# Changing a helical minibinder against YtxJ

The target was the bacillithiol system redox-active protein YtxJ, from the Bacteroidota/Chlorobiota group: MNWIPLTTETQLSEIKESSVTKPVVIFKHSTRCSISAVAKSRLERAAAPETISFYYLDLIKFRDISNRIAADFNVEHESPQVLLIRNGECVYDESHSGISMDEIVDHSN

The starting design was a 73-residue minibinder: NALIQALQELFDIYDSALITEESYILQINRTIALIRATNDPEVRRYLIRRLIRLRRNLEKYRRRQARERRQQQ

Predicted starting complex, target first:
């Protein structure tokens, strides 16, 4: 699976725009946290659909972007967390051990 | 607010242990204690939102556990 690093606020604008035609997943994770590593590994082992763009956000490096995501999409920050973005809005979020590719795909339709 | 950001970083560490029902209950109780201890209304509102999310996540966890037990029958 091809992760796109989310490292700039400009990319958040690009995500909102591109989510009109192709759903976007933002995955917030901490490189210091084993639960985040397990969640990342589970997503990587799943068959990632070509119909969804997957971004990852390193919470250690980019806390300010994480805060912008919570504010812009009106979803309280958690870690690890996925947000599914369609039409510039978060239509599904999930955290911790609930993160699964099957649920992401189900909500993307 | 620097205190909210510091709490968020602390909660990211605490939430690394959200593995069992008991771990969710522990974090819920800790969050309630923090709500009672703070005098800053912005921090209290943030903590209340965290409490709501923790309760939601515990309920989702219980539903997943129940579904897994049915699938093993």
């Amino acid at each position: 699976m091809n992760w796109i690093p989310l490292t700039t606020e400009t990319q958040l604008s690009e995500i909102k725009e591109s989510s009109v035609t192709k759903p976007v997943v933002i995955f917030k994770h901490s490189t210091r946290c084993s639960i985040s590593a397990v969640a990342k590994s589970r997503l990587e082992r799943a068959a990632a659909p070509e119909t969804i763009s997957f971004y990852y956000l390193d919470l250690i490096k980019f806390r300010d972007i994480s805060n912008r995501i919570a504010a812009d999409f009106n979803v309280e920050h958690e870690s690890p967390q996925v947000l599914l973005i369609r039409n510039g809005e978060c239509v599904y979020d999930e955290s911790h051990s609930g993160i699964s590719m099957d649920e992401i795909v189900d909500h993307s339709n | 607010n620097a205190l909210i950001q510091a709490l968020q970083e602390l909660f990211d560490i605490y939430d690394s242990a959200l593995i069992t029902e008991e771990s969710y209950i522990l974090q819920i109780n800790r969050t309630i204690a923090l709500i009672r201890a703070t005098n800053d209304p912005e921090v209290r509102r943030y903590l209340i939102r965290r409490l709501i999310r923790l309760r939601r996540n515990l309920e989702k966890y219980r539903r997943r556990q129940a579904r897994e037990r049915r699938q093993q029958q």

The site combined acidic target residues (E76, E78, D93, E94) with H77, H96, a basic R63 and a small nonpolar patch at C33 and I35. Binder helix 1 and the following loop ran from the target's R63 past H96 to that patch, while helix 3 faced the acidic residues. All structures and outcomes here were computed predictions, with no experimental confirmation.

Each design was compared with the parent sequence, meaning the best one up to that point. All changes were in the binder.

## 1. L18→K

L18→K was predicted to bind more weakly. The loop leucine had rested against target H96, whereas lysine only grazed target I35. Binder I19 and Y24 picked up H96, but Q8 and D12 lost contacts, suggesting that leucine helped seat helix 1.

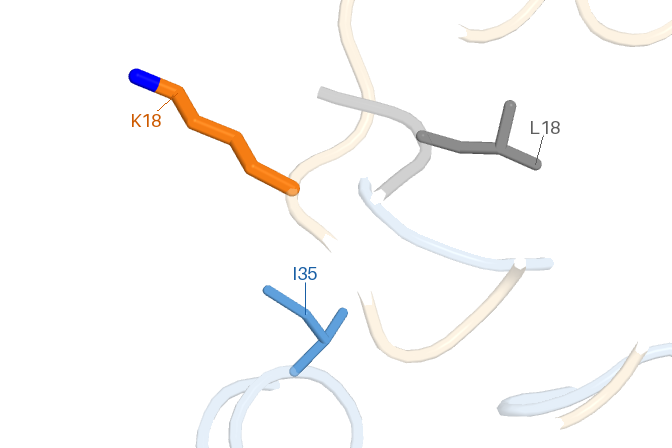
L18→K near target I35, with the old binder laid onto the new pose, the old side chain gray, the new one orange and the target blue. The close-ups each come from a single predicted structure, whose polar contacts are dashed; the description keeps to bonds found in a majority of the models.

## 2. E9→Q + N57→S

E9→Q + N57→S was strongly disfavored by the calculation, and the binder could not be placed reliably. In helix 1, E9 had only brushed target R63; in helix 3, N57 had hydrogen-bonded to target E78. Serine may have been too short to reach, though neither change was tested alone.

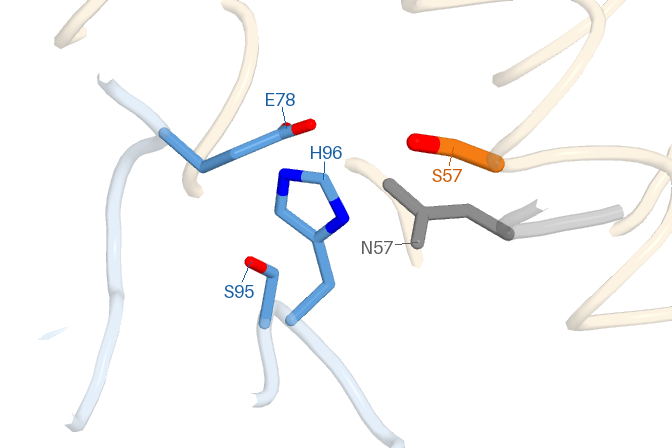
N57→S with target E78, S95 and H96.

## 3. N57→S + R64→H

N57→S + R64→H was expected to be a much weaker binder, with no dependable pose. Both replaced helix 3 residues had made hydrogen bonds, N57 to target E78 and R64 to target S97, and R64 had also lain against target G98. Shorter side chains plausibly failed to span those gaps.

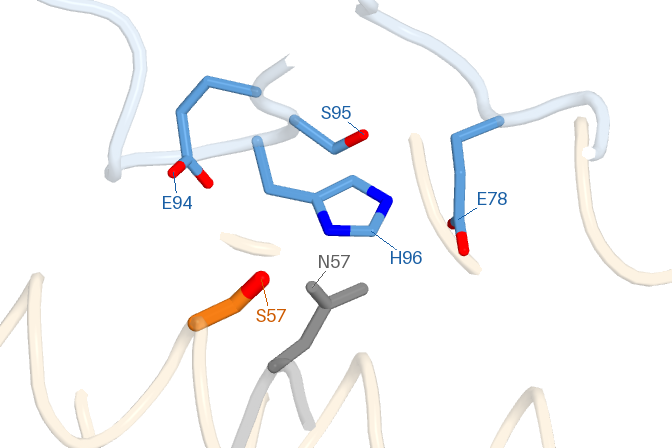
N57→S beside target E78, E94, S95 and H96.

## 4. E9→L

E9→L came out about level with the parent sequence and was not kept. Leucine leaned on target R63, which glutamate had scarcely reached, while binder D15 lost its packing against target H96. This helix 1 position apparently did not need a negative charge.

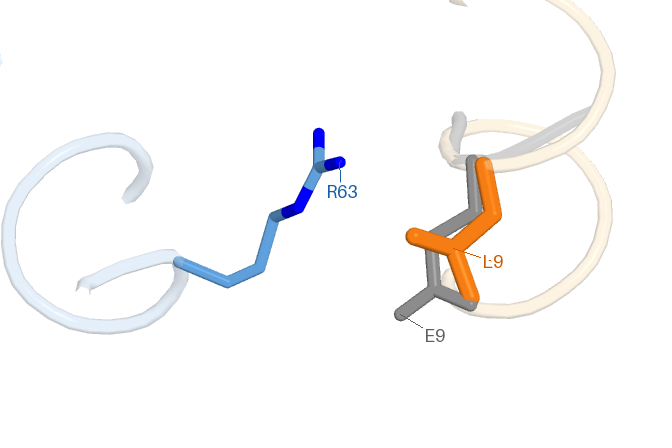
E9→L next to target R63.

## 5. T20→S + T31→I

T20→S + T31→I was predicted to bind more tightly and became the parent sequence. Neither position, in the loop and helix 2 respectively, held a steady target contact before or after.

Elsewhere, binder D15 gained hydrogen bonds to target H96 and the S79 backbone, and binder Y24 also bonded to H96, while binder Q8 let go of target R63 and H77. The benefit may have come indirectly, through how the binder sat, and could not be assigned to either change.

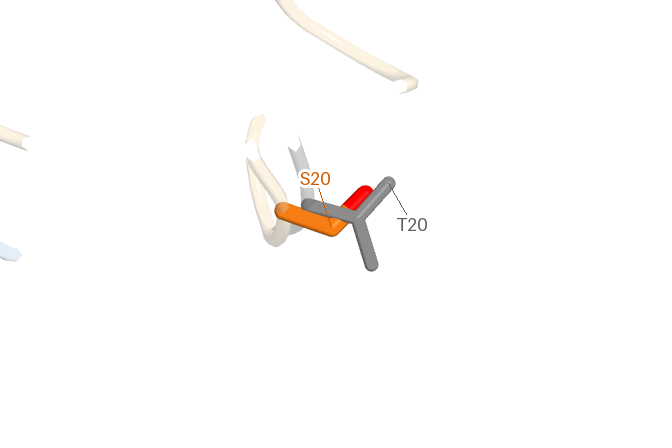
T20→S, with no target residue near enough to draw.

## 6. D15→L + L18→K + R53→A

With D15→L + L18→K + R53→A, the modelled interface deteriorated sharply. Leucine could not make D15's hydrogen bonds to target S79 and H96, and the loop lysine again left H96. In helix 3, alanine gave up R53's salt bridges to target E78 and D93. Binder R50 engaged target H77 and E78, and binder Y24 settled against H96, without making up the loss.

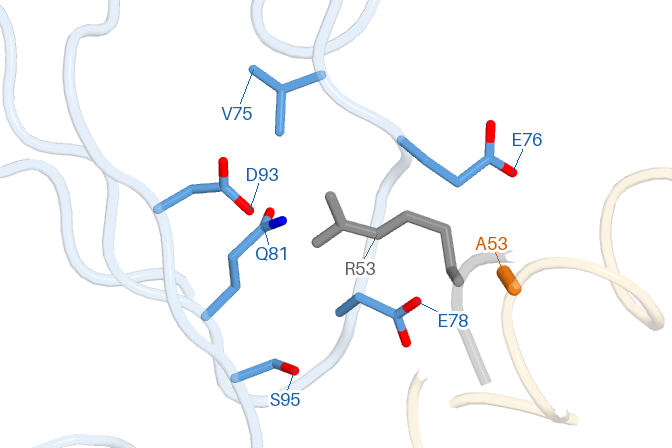
R53→A among target E76, E78 and D93.

## 7. D15→K + R53→F + K60→H

D15→K + R53→F + K60→H was far inferior by the score and yielded no trustworthy pose. It reversed the charge at a helix 1 position bonded to target S79 and H96. It also replaced the helix 3 partners of target E78, D93 and E94 with largely neutral rings. Any of these could have contributed.

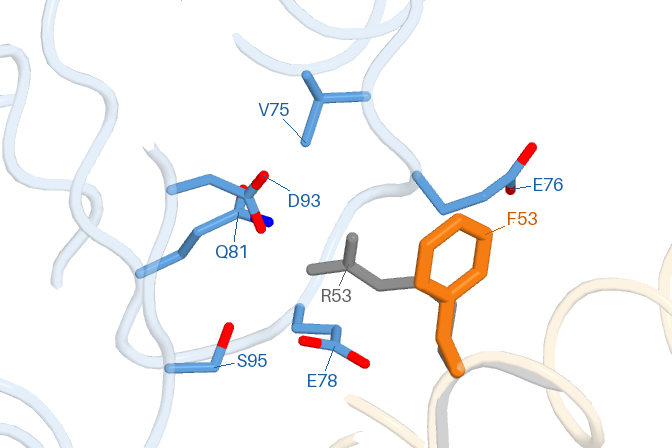
R53→F laid onto the earlier pose, near target E76, E78 and D93.

## 8. D12→P

D12→P was predicted to bind far more weakly, and its placement was uncertain. The aspartate had formed a salt bridge with target R63, hydrogen-bonded to target H77 and touched target S79. Proline lacked the carboxylate and, having no backbone NH, probably disturbed helix 1 as well.

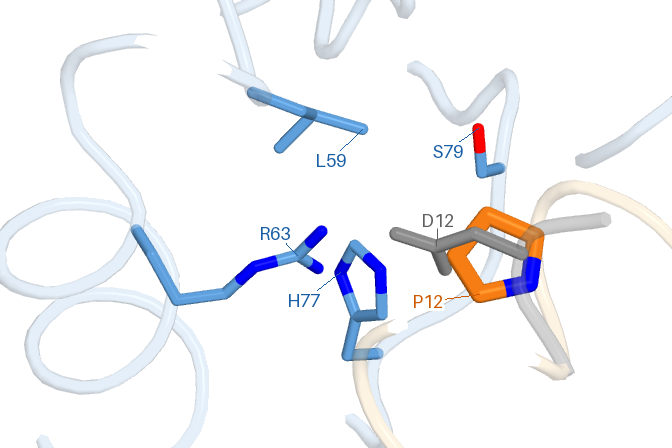
D12→P laid onto the earlier pose, near target R63, H77 and S79.

## 9. R49→V + R64→K

R49→V + R64→K, both in helix 3, was heavily disfavored by the calculation. Valine still touched target E76 but could not form R49's salt bridge. Lysine bonded to the backbone of target S97, yet lacked the bridge R64 made to target E94 in this parent sequence, and sat near the target's positive R42. Binder Y24 also lost its bond to target H96. Poorer charge pairing was a likely cause.

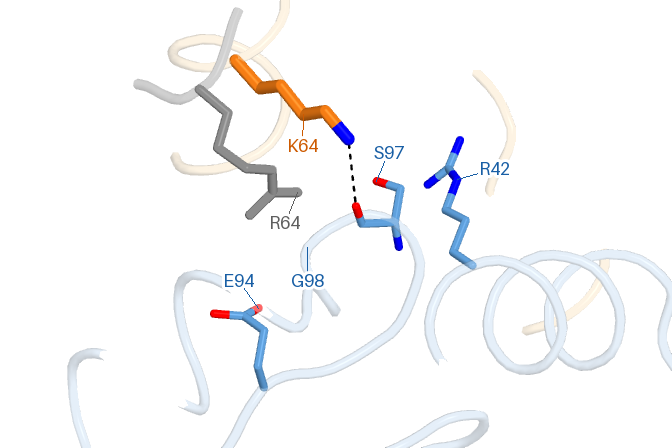
R64→K with target R42, E94, S97 and G98.

## 10. D12→L + A17→L

D12→L + A17→L was expected to be a far weaker binder, and no reliable complex emerged. Leucine could not reproduce D12's polar bonds to target R63 and H77. Further along helix 1, A17 had lightly touched target I35; whether extra bulk there added to the damage was unresolved.

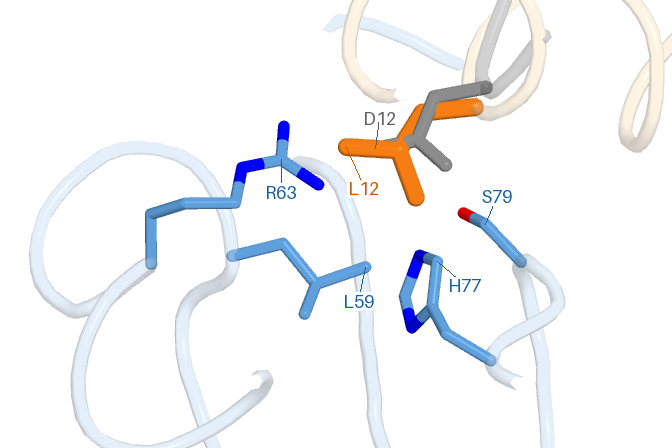
D12→L laid onto the earlier pose, beside target R63, H77 and S79.

## 11. R53→M

R53→M was greatly inferior by the score, leaving no convincing pose. This helix 3 arginine had lain against target E76 and E78 and paired with E78 and D93. Methionine offered a long, flexible chain without the charge, so this single change pointed to the guanidinium group as the important part.

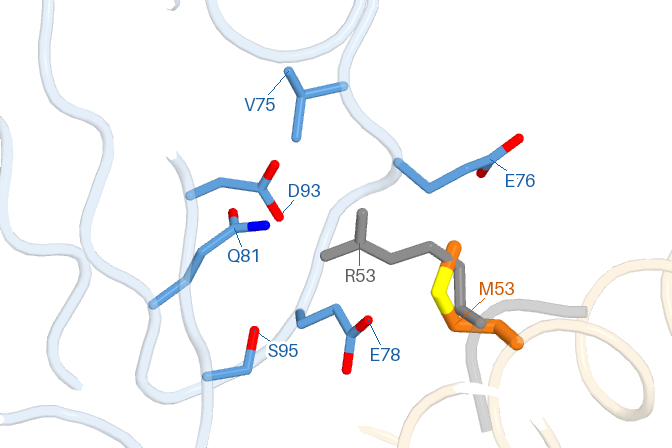
R53→M facing target E76, E78 and D93.

## 12. R49→Q + R64→F

The modelled interface deteriorated greatly with R49→Q + R64→F. Glutamine stayed against target E76 without a salt bridge, and phenylalanine kept none of R64's contacts with target E94, S97 and G98. Helix 3 seemed to need its charges, although the two effects were not separated.

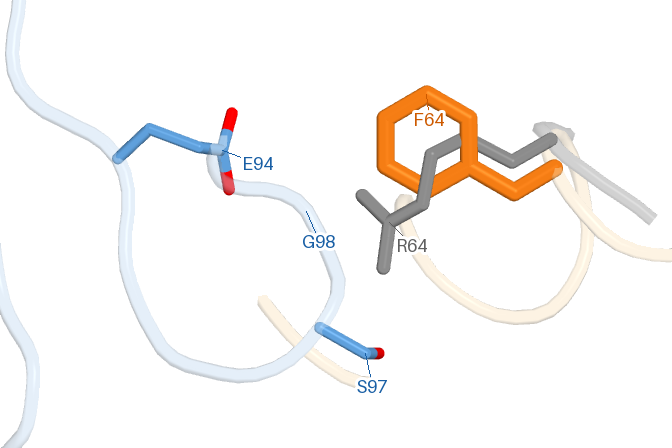
R64→F with target E94, S97 and G98.

## 13. D15→H + I19→Y

D15→H + I19→Y was predicted to bind much more weakly. The loop tyrosine contacted target I35 as isoleucine had. Histidine made a backbone hydrogen bond with target H96 but lost D15's bond to target S79, perhaps the costlier difference. New contacts formed around target H77, while binder Y24 and R64 lost their bonds to target H96 and E94, respectively.

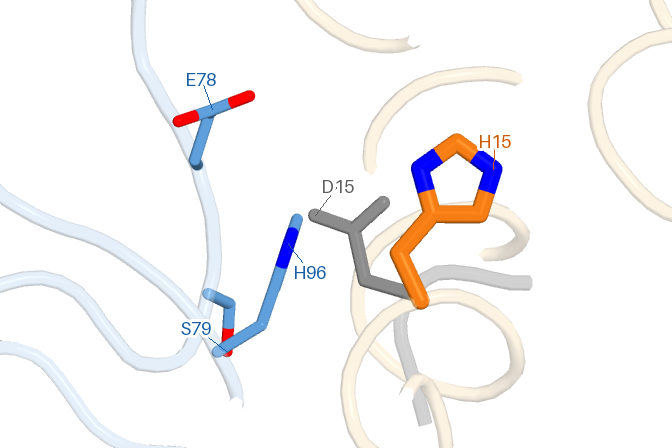
D15→H near target E78, S79 and H96.

## 14. Q8→I

Q8→I was favored by the calculation and was carried forward. In the parent sequence, this helix 1 glutamine only grazed target N67; isoleucine lightly touched target R63, N67 and H77. Binder Q5 gained a hydrogen bond to N67, although binder R64 lost its bridge to target E94. A nonpolar side chain may have suited a spot where the amide was no longer bonding to the target.

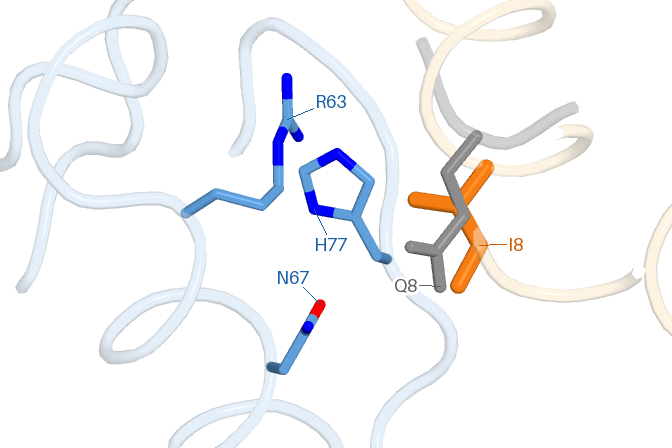
Q8→I with target R63, N67 and H77.

## 15. Y46→F + R53→H

Y46→F + R53→H, both in helix 3, was far inferior by the score. Phenylalanine lost only a faint contact with target E76. Histidine still lay against target E76 and E78 and hydrogen-bonded to E78, but the salt bridges to E78 and D93 were gone. As with R53→M, the missing charge was the likely problem.

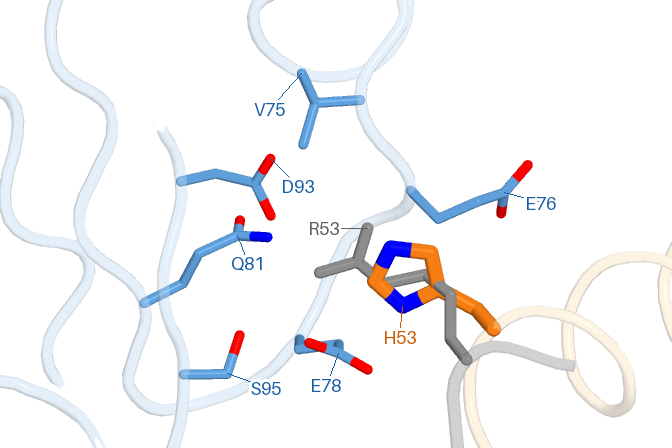
R53→H beside target E76, E78 and D93.

## 16. R50→L + N57→L

R50→L + N57→L was expected to be a much weaker binder and could not be positioned with confidence. R50 had skimmed target H77 and E78, and N57 had hydrogen-bonded to E78. Leucines on this face of helix 3 offered that carboxylate no polar partner, which probably made it costly to cover.

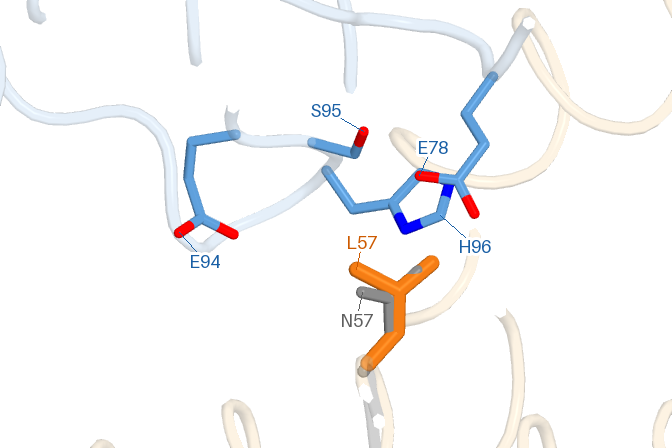
N57→L laid onto the earlier pose, near target E78, S95 and H96.

## 17. Q27→F + N57→H + Y61→F

With Q27→F + N57→H + Y61→F the modelled interface improved, and this design became the parent sequence. Histidine preserved the hydrogen bond to target E78 and added packing against target S95 and H96. Position 27 in helix 2 still had no steady target contact, and position 61 in helix 3 still just brushed target S97.

Binder R50 gained a salt bridge to E78, while binder D12, D15 and R64 gave up some contacts, including D15's hydrogen bond to H96. A ring able both to bond and to pack was a plausible explanation, but N57→H was never tested alone.

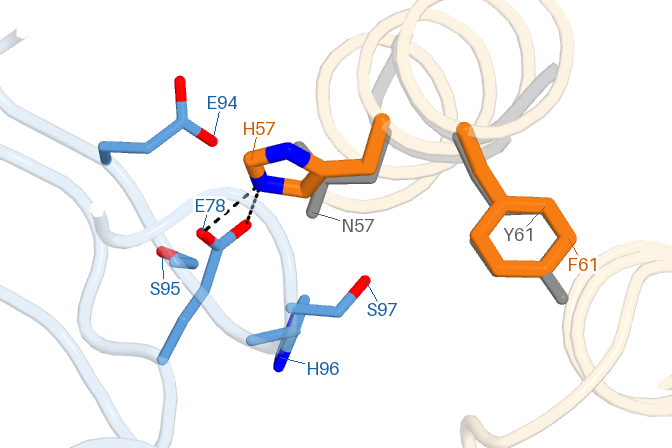
N57→H + Y61→F with target E78, S95, H96 and S97.

## 18. D12→E + D15→F

D12→E + D15→F was strongly disfavored by the calculation, with no credible pose. Glutamate kept the charge facing target R63 and H77 but lengthened the side chain, and phenylalanine could not accept D15's hydrogen bond from the target's S79 backbone. Either could have unseated helix 1.

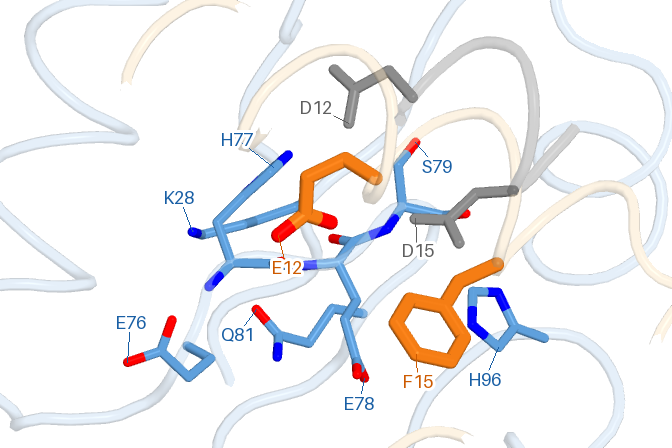
D12→E + D15→F laid onto the earlier pose, near target H77, S79 and H96.

## 19. A17→G

A17→G was predicted to bind far more weakly, and its pose was unreliable. The alanine's slight contact with target I35 did not explain so large an effect. Glycine's flexibility may have destabilized the end of helix 1.

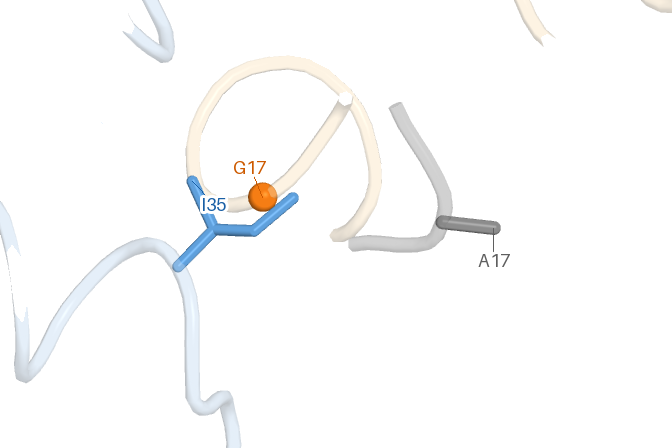
A17→G laid onto the earlier pose, beside target I35.

## The resulting binder and what the predictions favored

Design 17 was the best overall, far superior to the start by the score, with a confidently predicted interface. It carried Q8→I + T20→S + Q27→F + T31→I + N57→H + Y61→F.

Its sequence was: NALIQALIELFDIYDSALISEESYILFINRIIALIRATNDPEVRRYLIRRLIRLRRHLEKFRRRQARERRQQQ

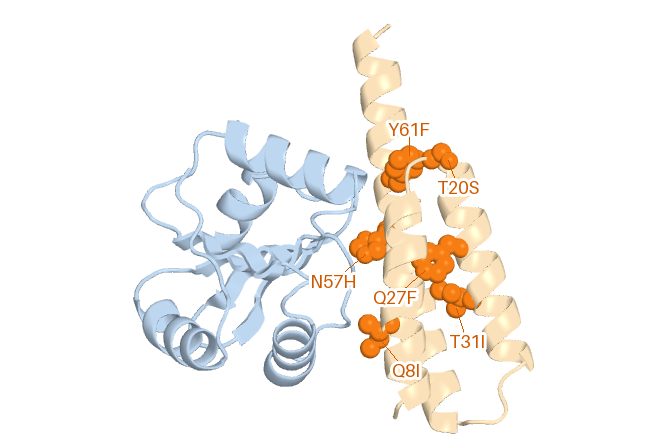
The whole final complex, with the target pale blue, the binder pale orange and side chains differing from the start as orange spheres.

The predictions favored long, positive side chains along helix 3. Binder R49 paired with target E76, R50 with target E78, R53 with target E78 and D93, and K60 with target E94, while R64 hydrogen-bonded to target S97. The evidence was clearest for R53, the only one of these changed alone. At position 57, the favored design had a histidine that bonded to target E78 and lay against target S95 and H96.

On helix 1, the predictions favored aspartates at 12, facing target R63 and H77, and at 15, facing target S79 and H96, though D15 was only changed in combination. Around them, binder I8 met target H77, S16 met target C33, and the loop's nonpolar L18 and I19 covered target H96 and I35.

The things to avoid, by these predictions, were removing charge opposite the acidic patch, replacing either aspartate, putting lysine at 18, and introducing proline at 12 or glycine at 17.